The target is a DUF6950 domain-containing protein from a marine sediment metagenome: MSTLVVRQRSWRPALLAWAIEVRGQPYVWGETDCGALVCKALRLQFGVELFAALPPWSSARSALRAWGVLLKEAGGGYATLLSRMGATEVRGRVRGRWPMGTILISREDVGPLPALGIYVDPIVVQSDQECGVQWSDPSTADIESAWLFEQVVLNHG

The starting design is a 64-residue minibinder: KRRRRVKVLSQEELIRLLLRRAEELADASADKGATDDHEEEIIILLQLINRSNVHRVPEYIRRQ

Computed backbone of the complex, before any changes:
């Protein structure tokens, strides 16, 4: 049995307000690391926890364990995981422009995990272990691939 | 040695990006397809742009 979930009403201003609120916060595993930010951004947009199977994490080690299990079950990296969850790859965009809410997979790593960002037009929300949560210029982002959920499908079982 | 580069937007770069986006939303509103979201986004963007420029305290505020 599957449930189709679309973005909540007023999700665009909510995501923008969130990007403003989170900017400048310190890097905290399980709260403001790049994986946690992606989870929060998706929950803000859709009102559901897309990564409900993830156990909580509070350190680099527990983050690697939580995300590593999920990635291994998907059979690849973040791109494979997001694709299997129903995200569509965004291609053919002009220099650093993506639909709002697009998840960006960076070619750079953050410790043992690939770096993720969230495009909140006109900036990218990223988290850095040394600098905390920052806004970066999307036109200079070194992106491996970009993924967008047009909708979410929840499977009950 | 860790070399993760986070490109920090300068204030001028940020204001340019925010103004560009606000203009795009305003143009979309003029095309009779605008939603309440467009208007709310524009308000948030303009407030953020205004706060970014408030480094210079207006003289009348200083009287308080």
């Amino acid at each position: 049995m599957s449930t189709l979930v679309v973005r909540q009403r007023s999700w665009r201003p909510a995501l923008l307000a969130w990007a403003i609120e989170v900017r400048g916060q310190p890097y905290v595993w399980g709260e403001t690391d790049c994986g946690a930010l992606v989870c929060k951004a998706l929950r803000l947009q859709f009102g559901v926890e897309l990564f409900a199977a993830l156990p909580p994490w509070s350190s680099a080690r527990s983050a690697l364990r939580a995300w590593g299990v999920l990635l291994k079950e998907a059979g690849g990296g973040y791109a494979t995981l997001l694709s299997r969850m129903g995200a569509t790859e965004v291609r053919g965009r002009v220099r650093g422009r993506w639909p709002m809410g697009t998840i960006l997979i960076s070619r750079e790593d953050v410790g043992p995990l690939p770096a993720l960002g969230i495009y909140v037009d006109p900036i990218v929300v990223q988290s850095d272990q040394e600098c905390g949560v920052q806004w970066s210029d999307p036109s200079t982002a070194d992106i491996e691939s970009a993924w967008l959920f047009e909708q979410v499908v929840l499977n009950h079982g | 040695k860790r070399r993760r580069r986070v490109k920090v937007l300068s204030q001028e770069e940020l204001i340019r990006l925010l103004l560009r986006r606000a203009e795009e939303l305003a143009d979309a509103s003029a095309d009779k397809g605008a939603t309440d979201d467009h208007e709310e986004e524009i308000i948030i963007l303009l407030q953020l742009i205004n706060r970014s420029n408030v480094h210079r305290v207006p003289e009348y505020i200083r009287r308080q």

The site combines a nonpolar surface, formed by target P13, L16, I20, P122 and W135, with the charged target residues R12, R97, D121 and D137. The binder covers it with an N-terminal loop and two helices. All structures and binding outcomes here are computed rather than measured. Each variant is built on the template, meaning the best design so far.

## Variant 1: E13R and L48V

In binder helix 1, E13 lies near the like-charged target D137; in helix 2, L48 rests against target I20 and W135. Combining E13R and L48V yields a binder predicted to grip the target more firmly than the starting design.

Binder R13 forms a salt bridge with target D137 and a hydrogen bond to target S139, while V48 keeps the leucine's partners. Turning repulsion into attraction is a plausible cause, although neither mutation is tested alone. Both enter the template.

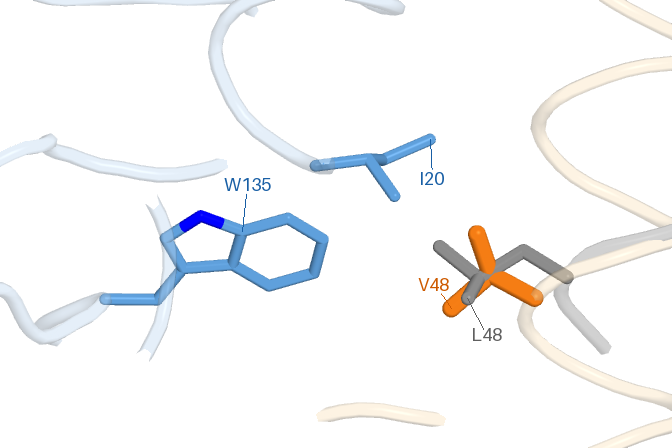
Binder L48V, with the old side chain in gray, the new in orange, and target I20 and W135 in blue. Here and below, any dashes link polar atoms that lie close in one sampled model; the description keeps to bonds found in a majority of the models.

## Variant 2: E41V and V48D

Binder E41, in helix 2, touches target R12 and P13, and V48 touches target I20 and W135. Predicted binding strength for the E41V/V48D variant is far lower than for the template.

The binder cannot be placed reliably, so its new contacts are unknown. Burying aspartate against nonpolar side chains is probably costly, but valine, a poor helix former, may also do harm at position 41. Both mutations are discarded.

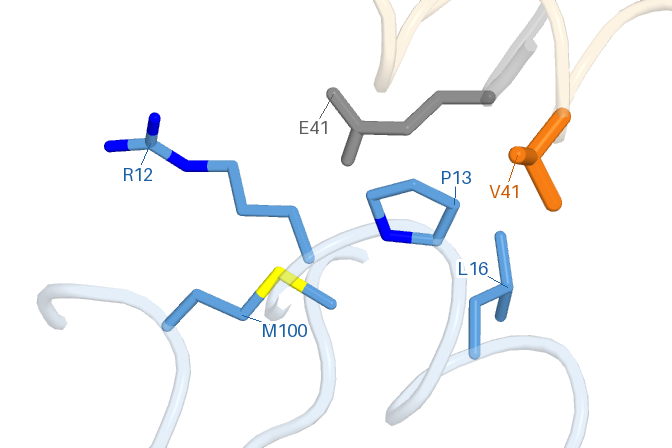
Binder E41V with target R12, P13, L16 and M100.

## Variant 3: E41Q

E41Q removes the charge from the binder glutamate beside target R12 and P13. Once it is in place, the binder is expected to bind much as before.

Glutamine has nearly the same shape and keeps both contacts, suggesting that fit matters more here than charge. The template retains E41.

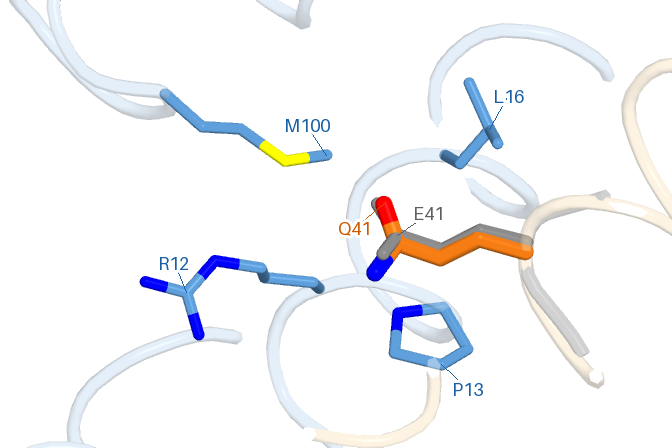
Binder E41Q beside target R12, P13, L16 and M100.

## Variant 4: R13N and L17W

In helix 1, binder R13 engages target D137 and S139, and L17 leans on target P122. R13N with L17W yields a binder modelled to grip far less firmly than the template.

No dependable bound structure emerges. Asparagine cannot form the salt bridge, and tryptophan may be too large for the leucine's space; either could explain the loss. Neither is kept.

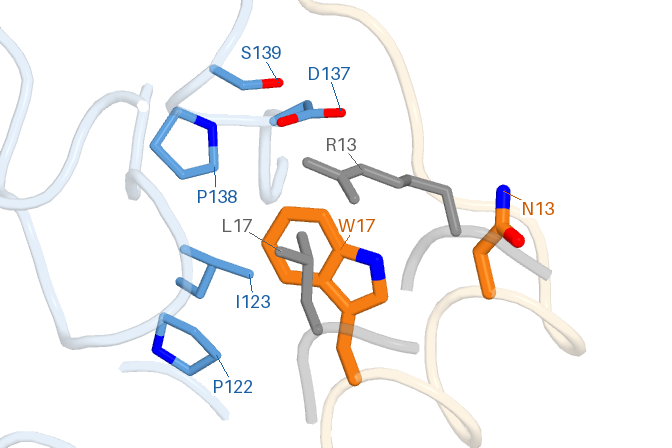
Binder L17W and R13N with target P122, I123, D137, P138 and S139.

## Variant 5: V8F

Binder V8, in the loop, only grazes target Q134 and W135. Computed binding strength for the V8F variant seems level with the template.

The ring lies against target C131 and Q134, but this added contact brings no evident benefit, and V8 stays.

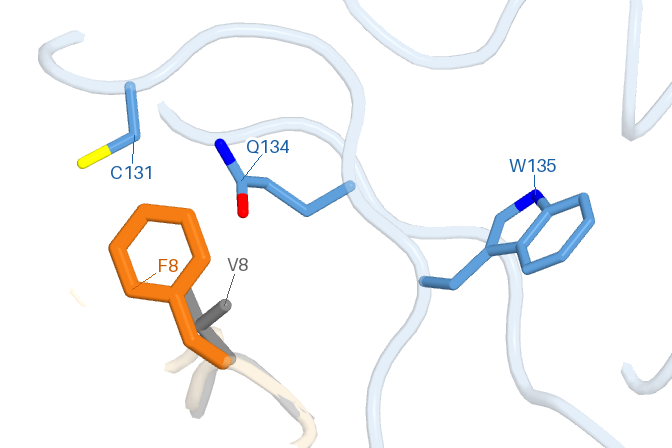
Binder V8F near target C131, Q134 and W135.

## Variant 6: I44L

Binder I44, in helix 2, sits against target P13 and L16. Once I44L is introduced, the binder is predicted to bind more tightly.

Leucine keeps those partners and also reaches target A17 and I20, while binder E41 gains contact with target L16. Leucine is the same size as isoleucine but branches farther from the backbone, which probably fits this face of the target helix better. I44L joins the template.

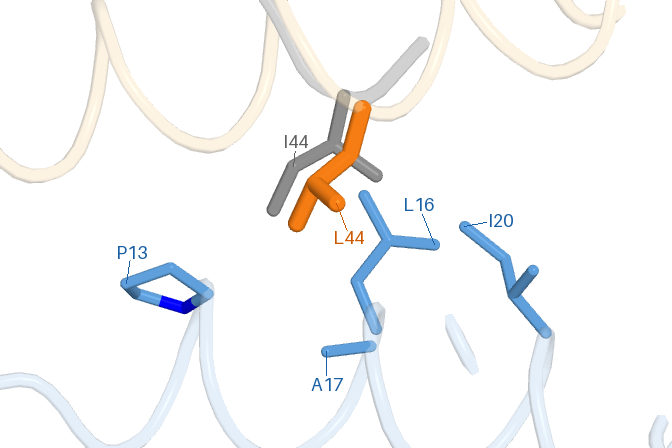
Binder I44L with target P13, L16, A17 and I20.

## Variant 7: E40M and V48T

In helix 2, binder E40 contacts target P13, and V48 contacts target I20 and W135. E40M with V48T yields a binder expected to grip about as firmly as the template.

Methionine still meets target P13, while threonine keeps target W135 but loses I20. Position 48 apparently tolerates a neutral polar group of valine's shape, at least in this pairing. The template is unchanged.

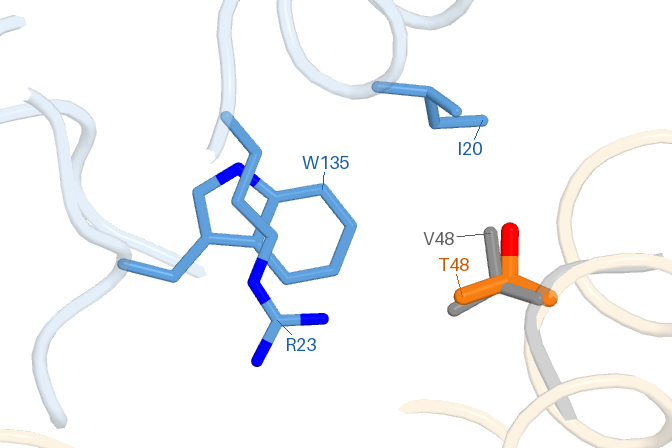
Binder V48T with target I20, R23 and W135.

## Variant 8: R21Q and L45F

Binder R21, in helix 1, forms a salt bridge with target D121 and touches P122, though it lies near the target's positive R12 and R97. Binder L45, in helix 2, touches target L16. Modelled binding strength for the R21Q/L45F variant is lower than for the template.

Glutamine hydrogen-bonds to target R97 and D121, and phenylalanine contacts target L16 and P122. Neutral hydrogen bonds may not repay the lost salt bridge, or the ring may crowd the interface. The pair is set aside.

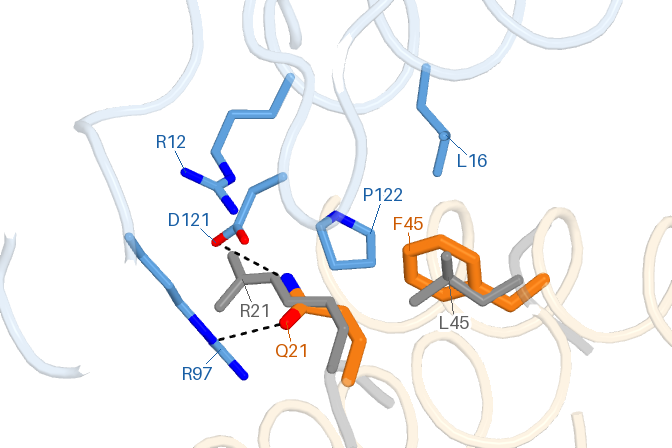
Binder R21Q and L45F among target R12, L16, R97, D121 and P122.

## Variant 9: E41Y

Binder E41 now lies against target R12, P13 and L16. With E41Y in place, the binder is predicted to bind far more loosely.

Tyrosine reaches target M100 and hydrogen-bonds to the backbone of target D121, and binder L9 gains a backbone hydrogen bond with target W135. However, position 41 loses target P13, and binder L44 loses target I20. The ring probably shifts helix 2 out of its seat, showing how new contacts can accompany a poorer fit. E41 stays.

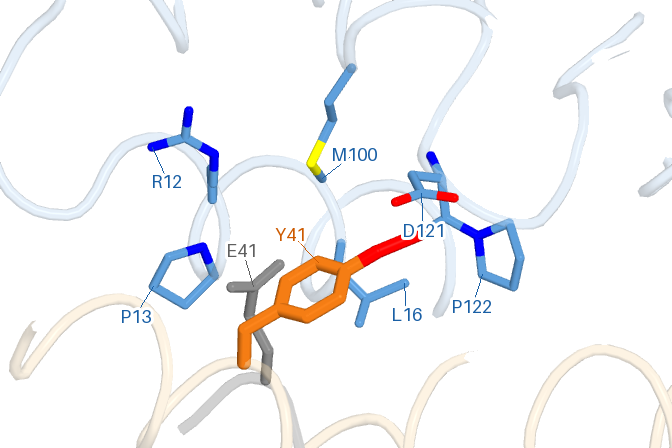
Binder E41Y among target R12, P13, L16, M100, D121 and P122.

## Variant 10: R4E and L9I

In the loop, binder R4 touches target C131, and L9 lies along target W135, S136 and D137. R4E with L9I yields a binder computed to grip about as firmly as the template.

Binder E4 makes no lasting contact. Isoleucine keeps the leucine's partners and adds a hydrogen bond between its backbone and that of target W135. The mutations may both be neutral, or they may cancel. The template stands.

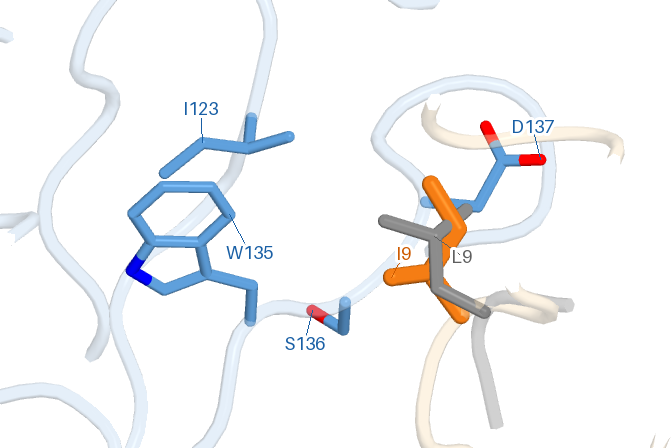
Binder L9I with target I123, W135, S136 and D137.

## Variant 11: L9I and I43Q

Binder L9, alongside target W135, S136 and D137, now changes together with I43, a helix 2 residue without persistent target contact. Predicted binding strength for the L9I/I43Q variant is higher than for the template.

Binder I9 again pairs backbones with target W135, and binder R5 gains a salt bridge with target E130. Isoleucine may favor an extended backbone suited to the target strand. Binder Q43 still has no stable partner, so contacts cannot explain any share it has in the gain. Neither mutation is isolated, and both enter the template.

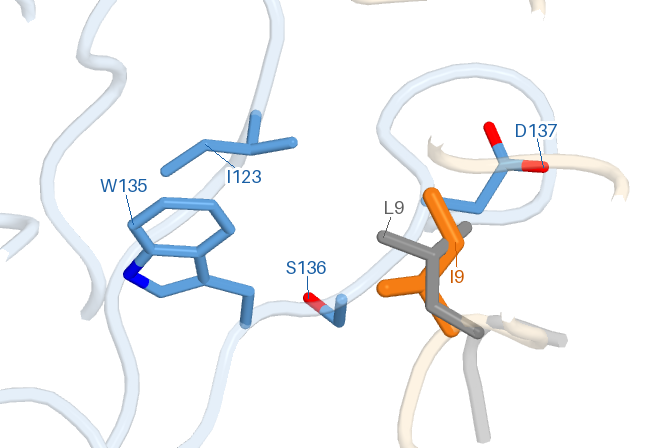
Binder L9I alongside target I123, W135, S136 and D137.

## Variant 12: S52Y

Binder S52, in helix 2, makes no sustained contact with the target. Once S52Y is made, the binder is expected to bind about as before.

Tyrosine reaches far enough to hydrogen-bond to target R23, but a bond at the rim may simply replace one with water. The template keeps S52.

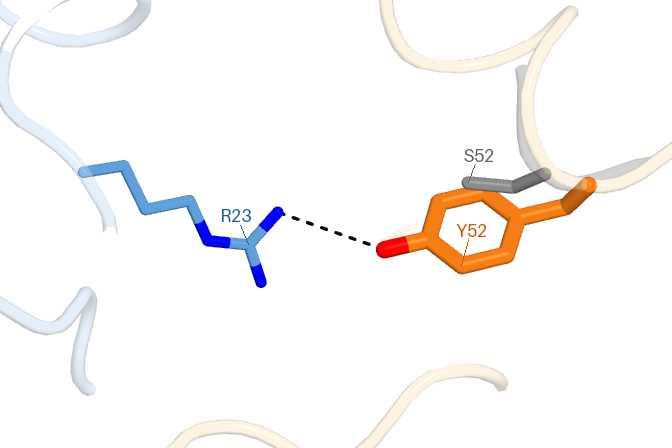
Binder S52Y near target R23.

## Variant 13: E41Q and S52Y

Binder E41 touches target R12, P13 and L16, whereas S52 has no regular partner. E41Q with S52Y yields a binder predicted to grip about as firmly as the template.

Glutamine preserves the glutamate's contacts, and tyrosine again bonds to target R23. Mutations that are neutral separately remain so together, and neither is carried forward.

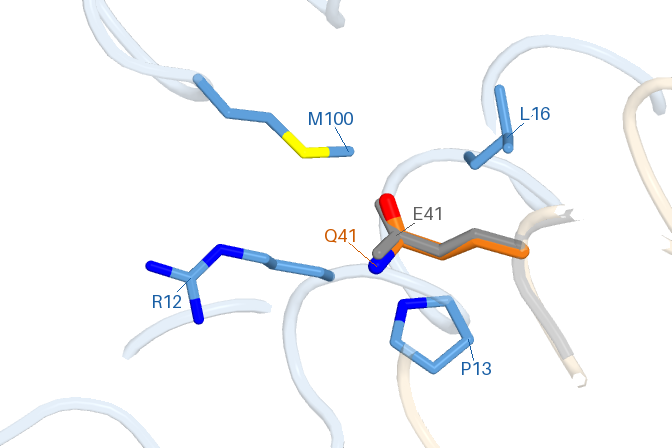
Binder E41Q with target R12, P13, L16 and M100.

## Variant 14: V8Y and E41F

Binder V8 rests on target Q134, and E41 on target R12, P13 and L16. Computed binding strength for the V8Y/E41F variant is far lower than for the template.

Tyrosine adds contact with target C131, while phenylalanine trades target P13 for M100. Because V8F is tolerated and E41Y is not, the ring at position 41 is the likelier cause, though this pair cannot prove it. Both are discarded.

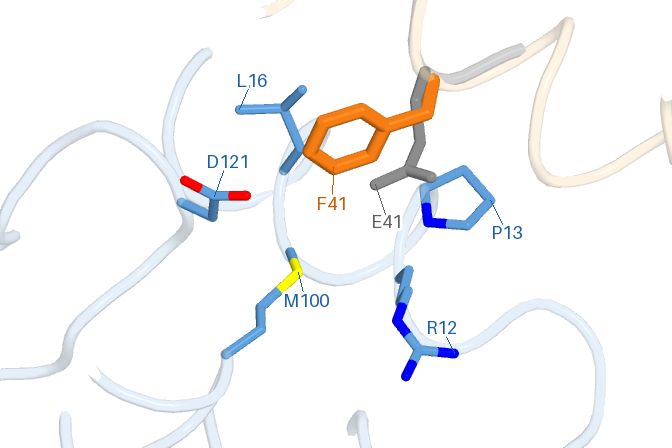
Binder E41F among target R12, P13, L16, M100 and D121.

## Variant 15: R3D

Binder R3, early in the loop, brushes target V110 and Q129. Once R3D reverses its charge, the binder is modelled to bind much as before.

Aspartate finds no lasting partner, suggesting that the arginine's light contacts contribute little. The template keeps R3.

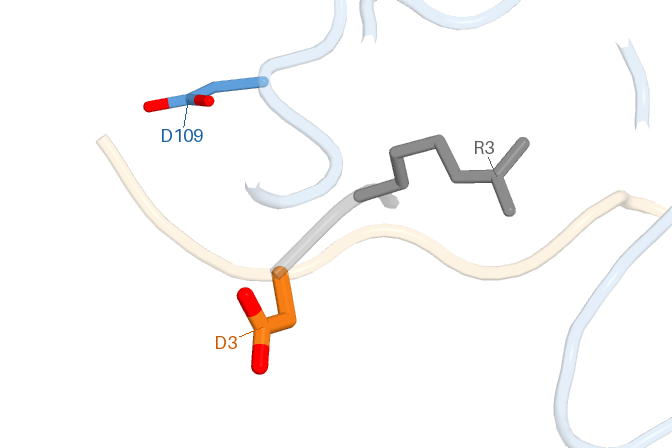
Binder R3D near target D109, with the old binder overlaid on the new pose.

## Variant 16: K1P and E40R

Binder K1 has no stable target contact, and E40 touches target P13. K1P with E40R yields a binder expected to grip about as firmly as the template.

Proline is likewise unengaged, and arginine still touches target P13. Glutamate, methionine and arginine all serve at position 40, so the contact probably relies on their shared hydrocarbon stem. The template is unchanged.

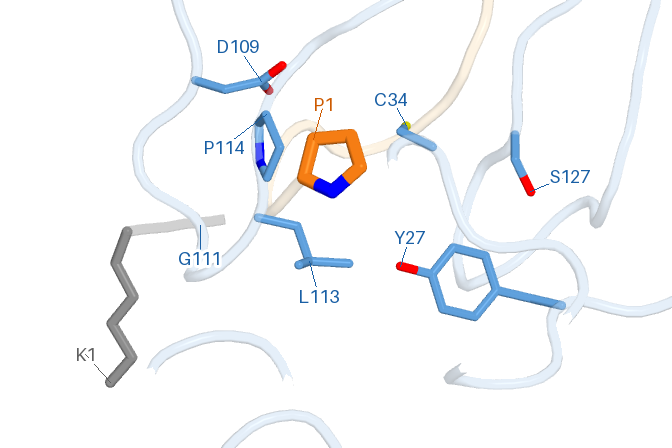
Binder K1P with target residues including Y27, D109 and L113, the old binder overlaid on the new pose.

## Variant 17: K1F and R13K

Binder K1 lacks a steady partner, while R13 engages target D137 and S139. Predicted binding strength for the K1F/R13K variant seems level with the template.

Phenylalanine only skims target V110. Lysine reproduces the arginine's salt bridge and hydrogen bond, suggesting that either long, positive side chain suffices. Neither mutation is kept.

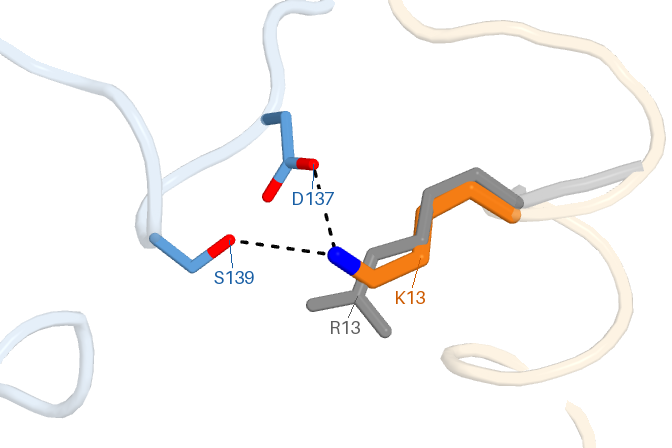
Binder R13K with target D137 and S139.

## What the target wants from a binder

The best design is variant 11, which carries L9I, E13R, I43Q, I44L and L48V and is predicted to bind far more strongly than the starting design: KRRRRVKVISQERLIRLLLRRAEELADASADKGATDDHEEEIQLLLQVINRSNVHRVPEYIRRQ

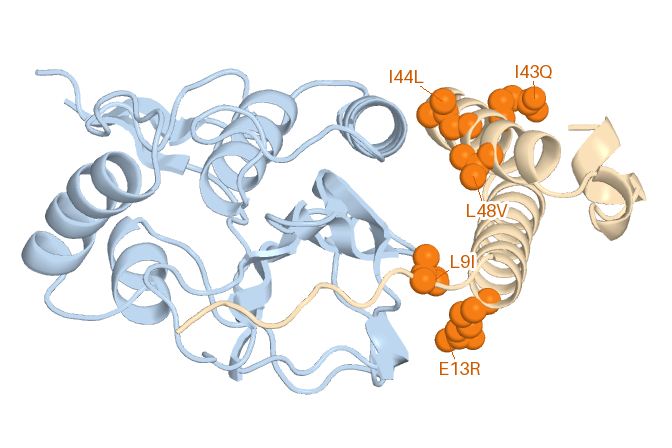
The final complex, with the target in pale blue, the binder in pale orange, and side chains that differ from the start as orange spheres.

The predictions favor a closely fitted aliphatic core. Binder L44, the only gain traced to a single mutation, spans target P13, L16, A17 and I20. Binder L45 and V48 extend this surface over target L16, I20 and W135, while binder L14, L17 and L18 cover target W135 and P122. In the loop, binder I9, favored together with Q43, pairs backbones with target W135.

Around the core, the favored designs match charges: arginine or lysine at binder position 13 for target D137, binder R21 for target D121, binder E24 for target R97, and binder R5 for target E130. Binder position 41 suits glutamate or glutamine, whereas positions 1, 3, 40 and 52 appear permissive.

The predictions argue most clearly against an aromatic ring at binder position 41. With less certainty, because these mutations come in pairs, they also discourage valine at 41, aspartate at 48, large rings at 17 or 45, and loss of the positive charge at 13 or 21.